# Antibody Fv design against a bacterial DUF6883 protein

An arginine on one of the target's helices, ringed by three acidic side chains of the starting antibody, was the landmark of this site. The target was a bacterial DUF6883 domain-containing protein. All structures and binding effects here were computed, not measured.

Target sequence: MRLPHGDQAIVEMVKLQEYCLSPTHPRGRHKARVFAAVLGITADNAEILRDALLRAALAGDAILTSQDAFGQRYVIDFQMQGPRGTAIVRSAWIVRTGEHIPRLTSCYVR

Starting Fv: VH: QITLKESGPTLVKPTQTLTLTCTVSGFSLTKDNVHWIRQPPGKALEWLGVIGVDGKAFYNAAFMSRLTITKDNSKNQVVLTMNNMDPVDTATYYCARTEDDDLIFDYWGQGTLVTVSS VL: DIQMTQSPSSLSASVGDRVTITCKASQDLFEKVAWYQQKPGKAPKLLIYDAKYLETGVPDRFSGSGYGTDFTFTISSLQPEDIATYFCQQAFSGDATFGQGTKLEIK

Binder residues are marked HC (heavy chain) or LC (light chain), and unmarked residues, such as that arginine, R27, belong to the target. Numbering is sequential along each chain.

## Mutant 1

HC V50→Y, LC Y49→W and LC G94→K changed a valine against F70, a framework tyrosine touching R27 and H30, and a CDR-L3 glycine whose backbone hydrogen-bonded to D68. Given these mutations, the binder was predicted to bind worse. No reliable pose emerged, so crowding by three larger side chains was only a guess. The starting design remained the current lead.

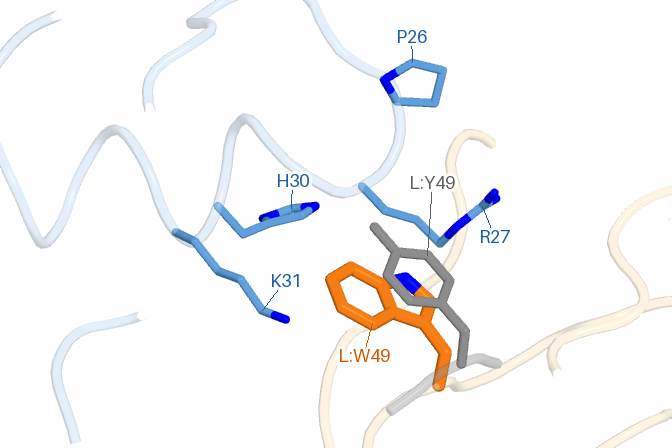
LC Y49→W, with the old side chain gray, the new one orange, and target P26, R27, H30 and K31 blue. These views use one predicted model apiece and draw its polar contacts as dashes; only those that persist from model to model count as bonds in the text.

## Mutant 2

HC D106→Y replaced a salt-bridge partner of R27, LC Q27→S a residue grazing T65, and LC F92→P a ring against T65 and S66. The variant was expected to bind about as well as the current lead. Tyrosine still lay against R27 and proline kept the backbone hydrogen bond to S66, suggesting that neither this salt bridge nor the ring was essential.

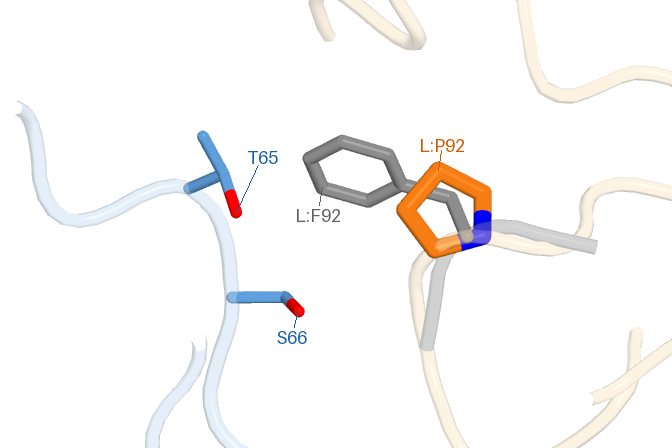
LC F92→P beside target T65 and S66.

## Mutant 3

HC D101→G, HC L103→M and LC G94→A altered an aspartate bonded to R73 and R96, a leucine against F70, and the glycine at D68. Taken together, they were predicted to weaken binding. Methionine and alanine both met F70, but the new glycine lost both of the aspartate's bonds, plausibly the main cost.

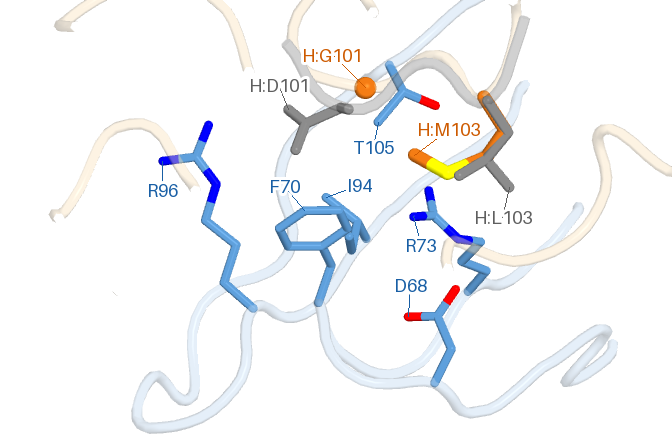
HC D101→G and HC L103→M near target F70, R73, R96 and T105.

## Mutant 4

HC F58→Q, LC L54→R and LC E55→D changed a ring against A69 and T97, a leucine skimming R29, and an acid paired with R27. With these mutations, predicted binding was little different. Glutamine hydrogen-bonded to the A69 backbone, while the shorter aspartate let go of R27, whose other acidic partners perhaps sufficed.

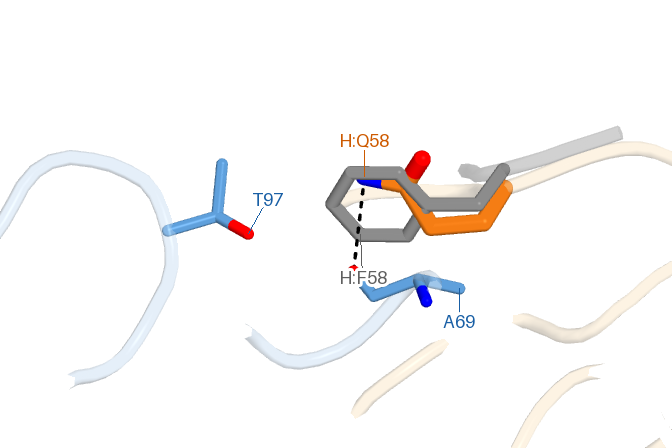
HC F58→Q beside target A69 and T97.

## Mutant 5

HC D102→E, LC Y53→K and LC G94→A affected residues that brushed R27, rested on H30 and bonded to D68, respectively. The variant was expected to bind about as tightly as the current lead. The H30 contact went, but alanine reached F70 and LC T56 engaged P26, possibly an even trade.

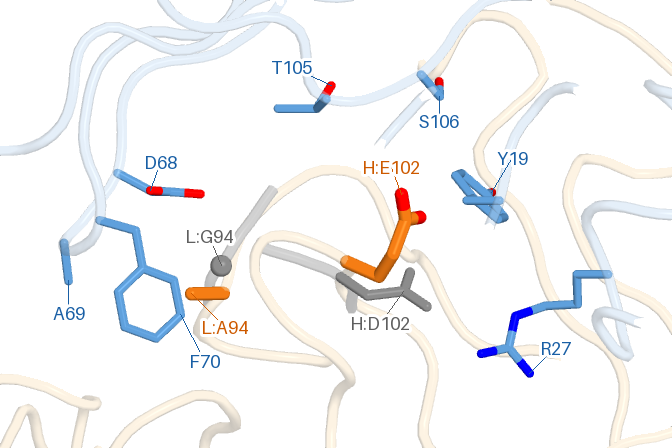
LC G94→A and HC D102→E with target Y19, R27, D68 and F70.

## Mutant 6

LC F30→L and LC F92→W replaced two rings against T65, and LC G94→E the glycine at D68. As a set, they loosened the modelled binding. Glutamate formed a salt bridge with R73 but sat close to the acidic D68, and HC D101 lost R96. That repulsion and loss may have outweighed tryptophan's new hydrogen bond to the T65 backbone.

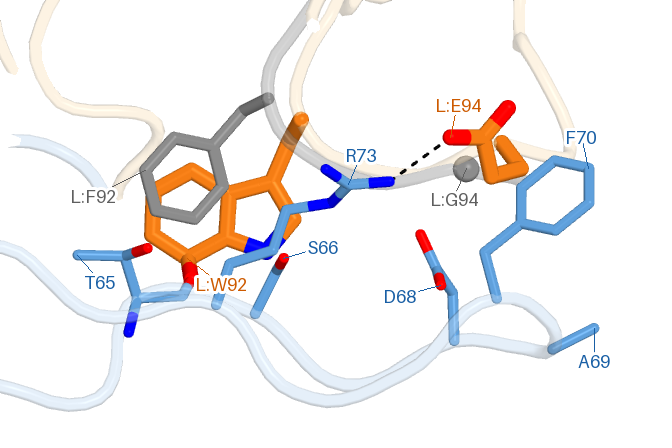
LC F92→W and LC G94→E near target T65, S66, D68 and R73.

## Mutant 7

HC K56→S, HC F58→M and HC D102→I changed a lysine grazing T97 and G98, the ring on A69 and T97, and an acid brushing R27. So mutated, the binder was predicted to bind much as before. Methionine lay along D68, A69 and F70, apparently an adequate substitute for the ring, and isoleucine met Y19.

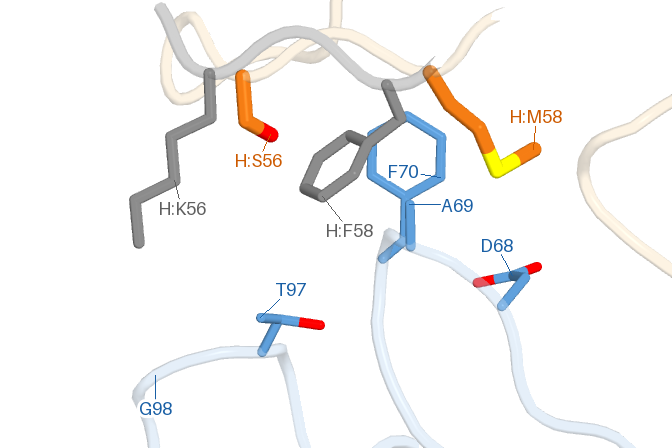
HC F58→M and HC K56→S near target A69, F70, T97 and G98.

## Mutant 8

LC F30→L shrank a side chain against T65, and LC D95→P removed an acid at the edge of D68. The variant was expected to roughly match the current lead. Leucine only grazed R90, and proline F70, suggesting that both positions were peripheral.

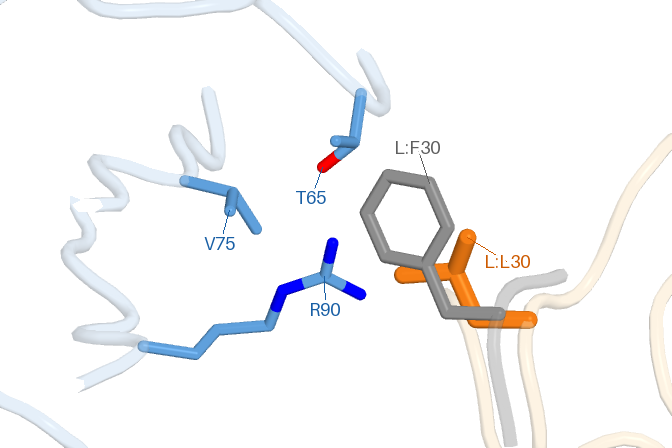
LC F30→L with target T65, V75 and R90.

## Mutant 9

LC E31→L replaced a glutamate hydrogen-bonded to Y108, and LC Y53→T the ring on H30. Taken together, they were expected to weaken binding. Neither new residue held a contact, and HC D101 lost R96 while LC F30 lost T65. Since mutant 5 had tolerated losing the same ring, the glutamate seemed the costlier loss.

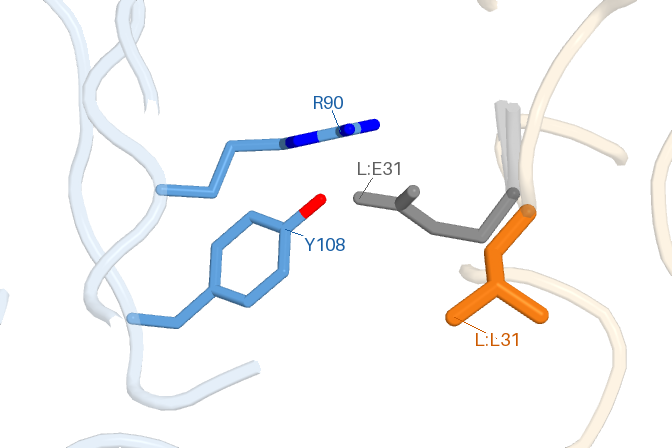
LC E31→L beside target R90 and Y108.

## Mutant 10

HC K56→N, HC D101→E and LC Y53→F altered the lysine near T97, the aspartate bonded to R73 and R96, and the ring on H30. Given these mutations, predicted binding hardly moved. Asparagine made no lasting contact, phenylalanine kept H30, and glutamate settled against K15 and Y19, perhaps compensating as glycine in mutant 3 could not.

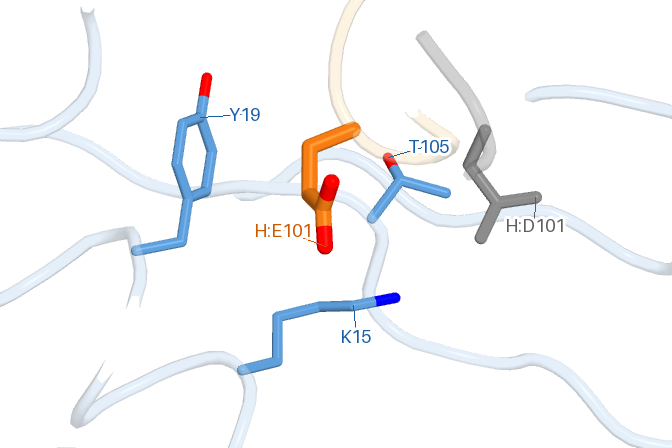
HC D101→E, with the old binder overlaid on the new pose, near target K15, Y19 and T105.

## Mutant 11

HC D54→R changed a CDR-H2 residue with no stable contact, and LC F92→L the ring on T65 and S66. The variant was expected to bind more tightly than the current lead. Arginine lay against R96 despite their shared charge, leucine kept T65 and the backbone bond to S66, and LC S93 gained a hydrogen bond to D68. The smaller leucine may have let CDR-L3 settle, though neither mutation was tested alone. Both were carried forward.

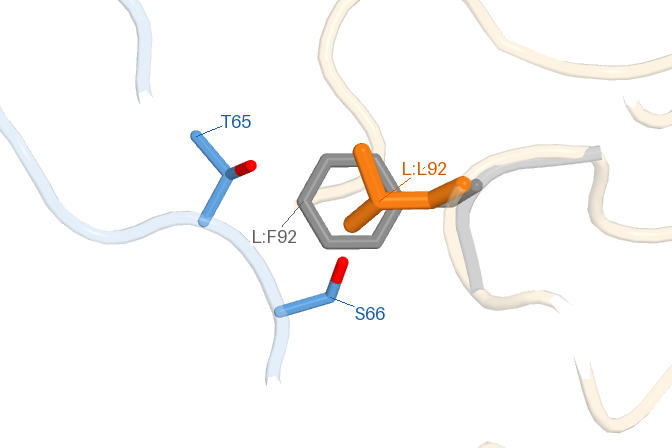
LC F92→L beside target T65 and S66.

## Mutant 12

HC F58→D replaced a ring now against A69 and F70, and LC S93→T the serine bonded to D68. With this pair, the mutant was predicted to bind less tightly than the current lead. Aspartate kept only A69, threonine shifted to S66, and packing against R73 and R90 was lost elsewhere. A short, charged side chain probably covered this target loop poorly.

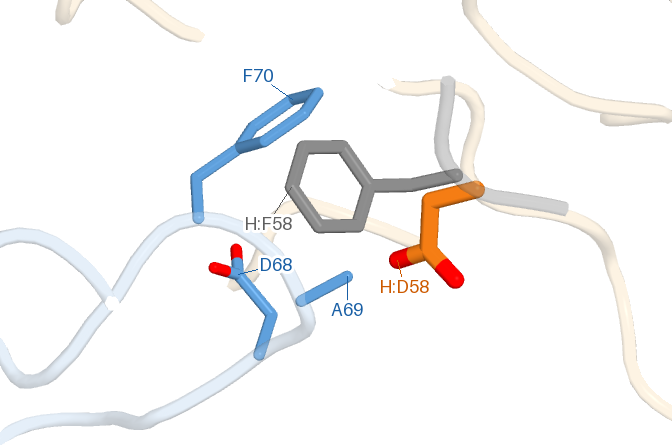
HC F58→D beside target D68, A69 and F70.

## Mutant 13

LC F30→L changed a ring on T65 and R90, while LC S93→T and LC G94→A changed two hydrogen-bond partners of D68. With these mutations, the binder was predicted to bind better. Leucine held T65, threonine rested on D68, and alanine kept its backbone bond while reaching F70, although HC D100 lost R96. Each mutation had appeared earlier without a gain, so the benefit, perhaps a snugger CDR-L3, seemed to depend on context. This became the current lead.

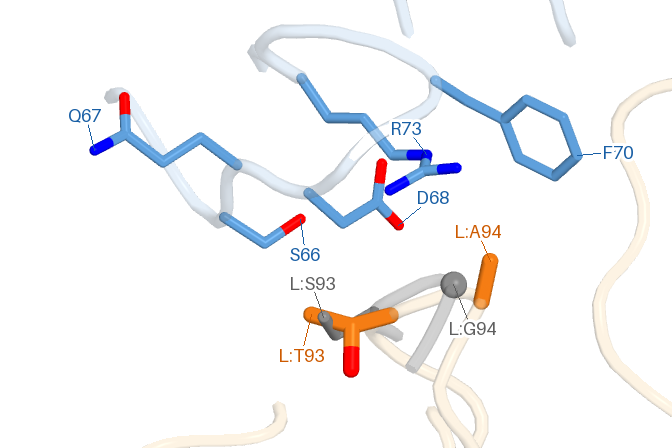
LC G94→A and LC S93→T near target S66, D68, F70 and R73.

## Mutant 14

HC F58→E replaced the ring on A69 and F70, and HC L103→F a leucine now just brushing R73. The variant was expected to bind about as well as the current lead. Glutamate hydrogen-bonded to the A69 backbone and phenylalanine covered F70 and R73, possibly offsetting repulsion from D68 and the lost bond between LC L92 and S66.

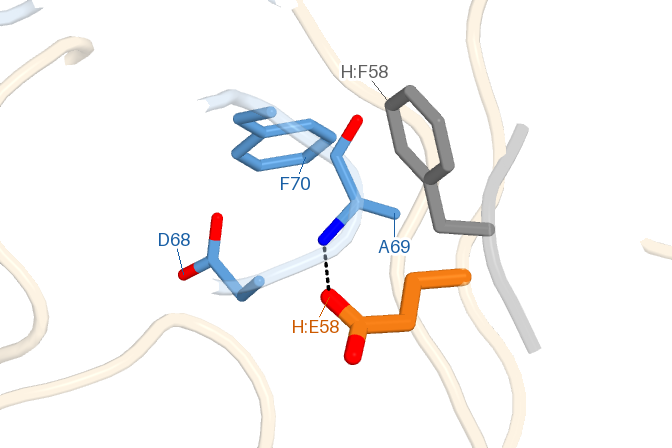
HC F58→E beside target D68, A69 and F70.

## Mutant 15

LC E31→Y, LC L92→H and LC A94→Q altered the acid bonded to R90 and Y108, the leucine on S66, and the alanine at D68 and F70. Taken together, they were predicted to weaken binding greatly. Tyrosine touched Y108 but made neither bond, histidine added a bond to the T65 backbone, and glutamine pressed on D68 and F70. The lost glutamate bonds and extra bulk beside D68 were plausible causes.

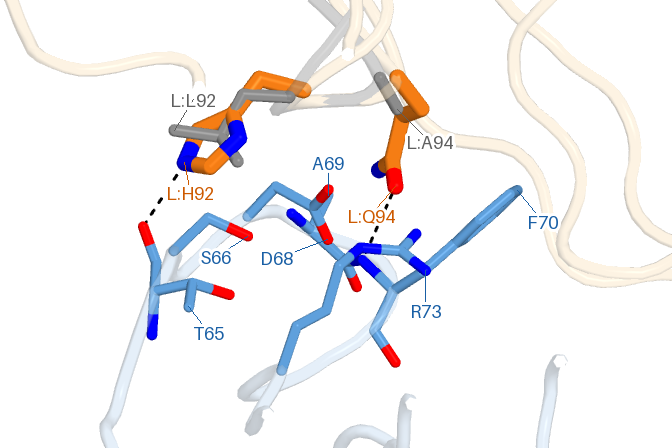
LC L92→H and LC A94→Q near target T65, S66, D68 and F70.

## Mutant 16

HC G52→N, HC D100→E and LC E55→D changed a glycine with no stable contact, an aspartate grazing K15, and an acid paired with R27. Given these mutations, the binder was predicted to bind better. Glutamate formed a salt bridge with R96, while asparagine only skimmed F70, and aspartate R27. Elsewhere, HC L103 regained F70 and the LC L92 backbone bonded to R73. Glutamate's longer reach was a likely contributor, and all three mutations were carried forward.

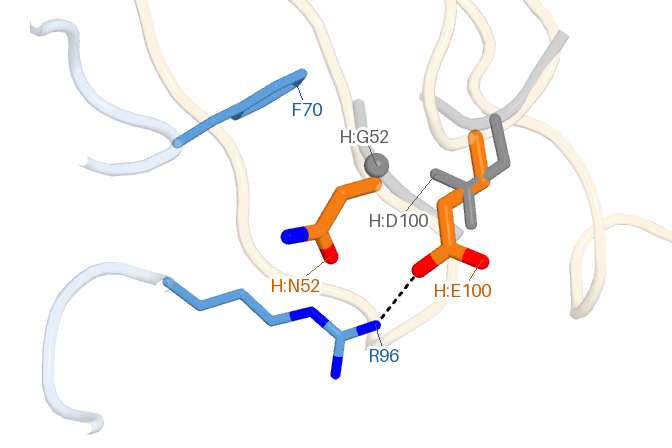
HC D100→E and HC G52→N with target F70 and R96.

## Mutant 17

LC Y49→E, LC L54→N and LC A94→F replaced the tyrosine on R27, a leucine brushing H30, and the alanine at D68 and F70. The variant was expected to bind less tightly than the current lead. Glutamate bonded to R27 and Y19, asparagine's backbone to R29 and H30, and phenylalanine spread over D68, A69 and F70. These gains did not explain the result, though HC R54 losing R96 and HC E99 losing H25 hinted at a displaced heavy chain.

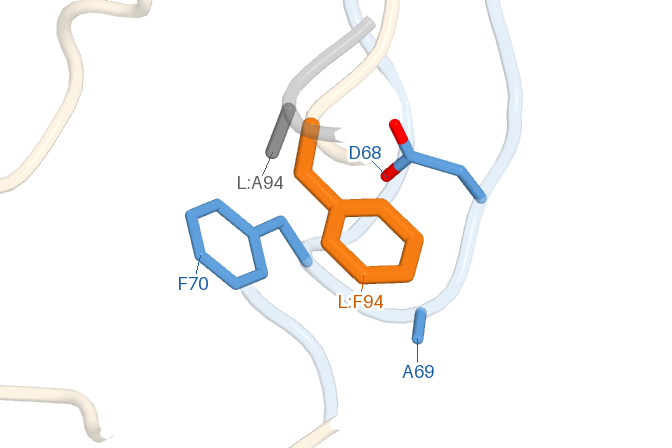
LC A94→F beside target D68, A69 and F70.

## Mutant 18

HC E99→N, LC Y49→T and LC D50→W changed an acid bonded to H25 and R27, the tyrosine on R27, and an aspartate grazing K31. With this set, the mutant was predicted to bind far less tightly than the current lead. Threonine still touched R27, but asparagine lost both bonds and tryptophan made only glancing contacts. Removing two acids from this basic patch probably mattered.

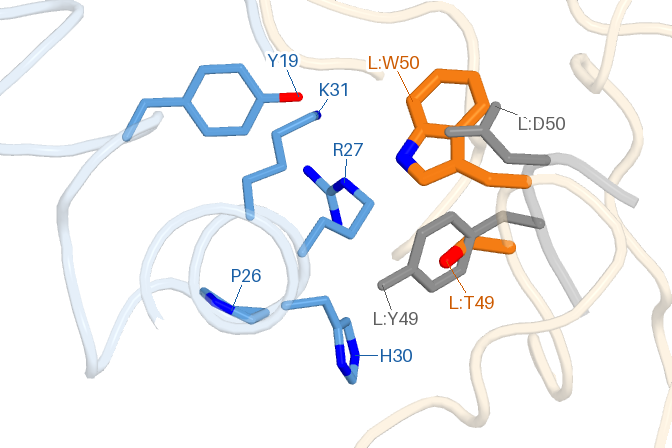
LC Y49→T and LC D50→W near target Y19, R27, H30 and K31.

## Final design

Mutant 16 was the best overall and was predicted, with a confidently modelled interface, to bind far better than the start. It carried HC G52→N, HC D54→R, HC D100→E, LC F30→L, LC E55→D, LC F92→L, LC S93→T and LC G94→A.

Final Fv: VH: QITLKESGPTLVKPTQTLTLTCTVSGFSLTKDNVHWIRQPPGKALEWLGVINVRGKAFYNAAFMSRLTITKDNSKNQVVLTMNNMDPVDTATYYCARTEEDDLIFDYWGQGTLVTVSS VL: DIQMTQSPSSLSASVGDRVTITCKASQDLLEKVAWYQQKPGKAPKLLIYDAKYLDTGVPDRFSGSGYGTDFTFTISSLQPEDIATYFCQQALTADATFGQGTKLEIK

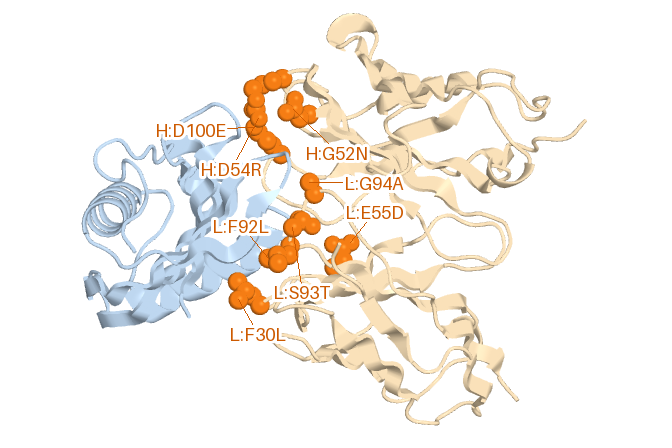
The final complex, with the target pale blue, the binder pale orange, and side chains that differ from the start as orange spheres.

## What the target wanted

The predictions favored an acidic CDR-H3 facing the target's basic residues: HC E99, HC D102 and HC D106 at R27, HC E100 at R96, and HC D101 at K15. They also favored the aromatic LC Y49 against R27 and the hydrogen bond from LC E31 to Y108.

Around F70, the preference was for nonpolar side chains at HC V50, HC F58, HC L103 and LC A94, although HC position 58 also tolerated glutamine, methionine and glutamate. CDR-L3 did best with modest side chains, leucine, threonine and alanine at LC 92–94, and its backbone bonded to S66, D68 and R73.

The predictions argued against anything larger than alanine at LC 94, replacing LC E31 or LC Y49, removing the acid at HC 99 or HC 101, and aspartate at HC 58. Because every mutant combined mutations, these position-level preferences remained inferences.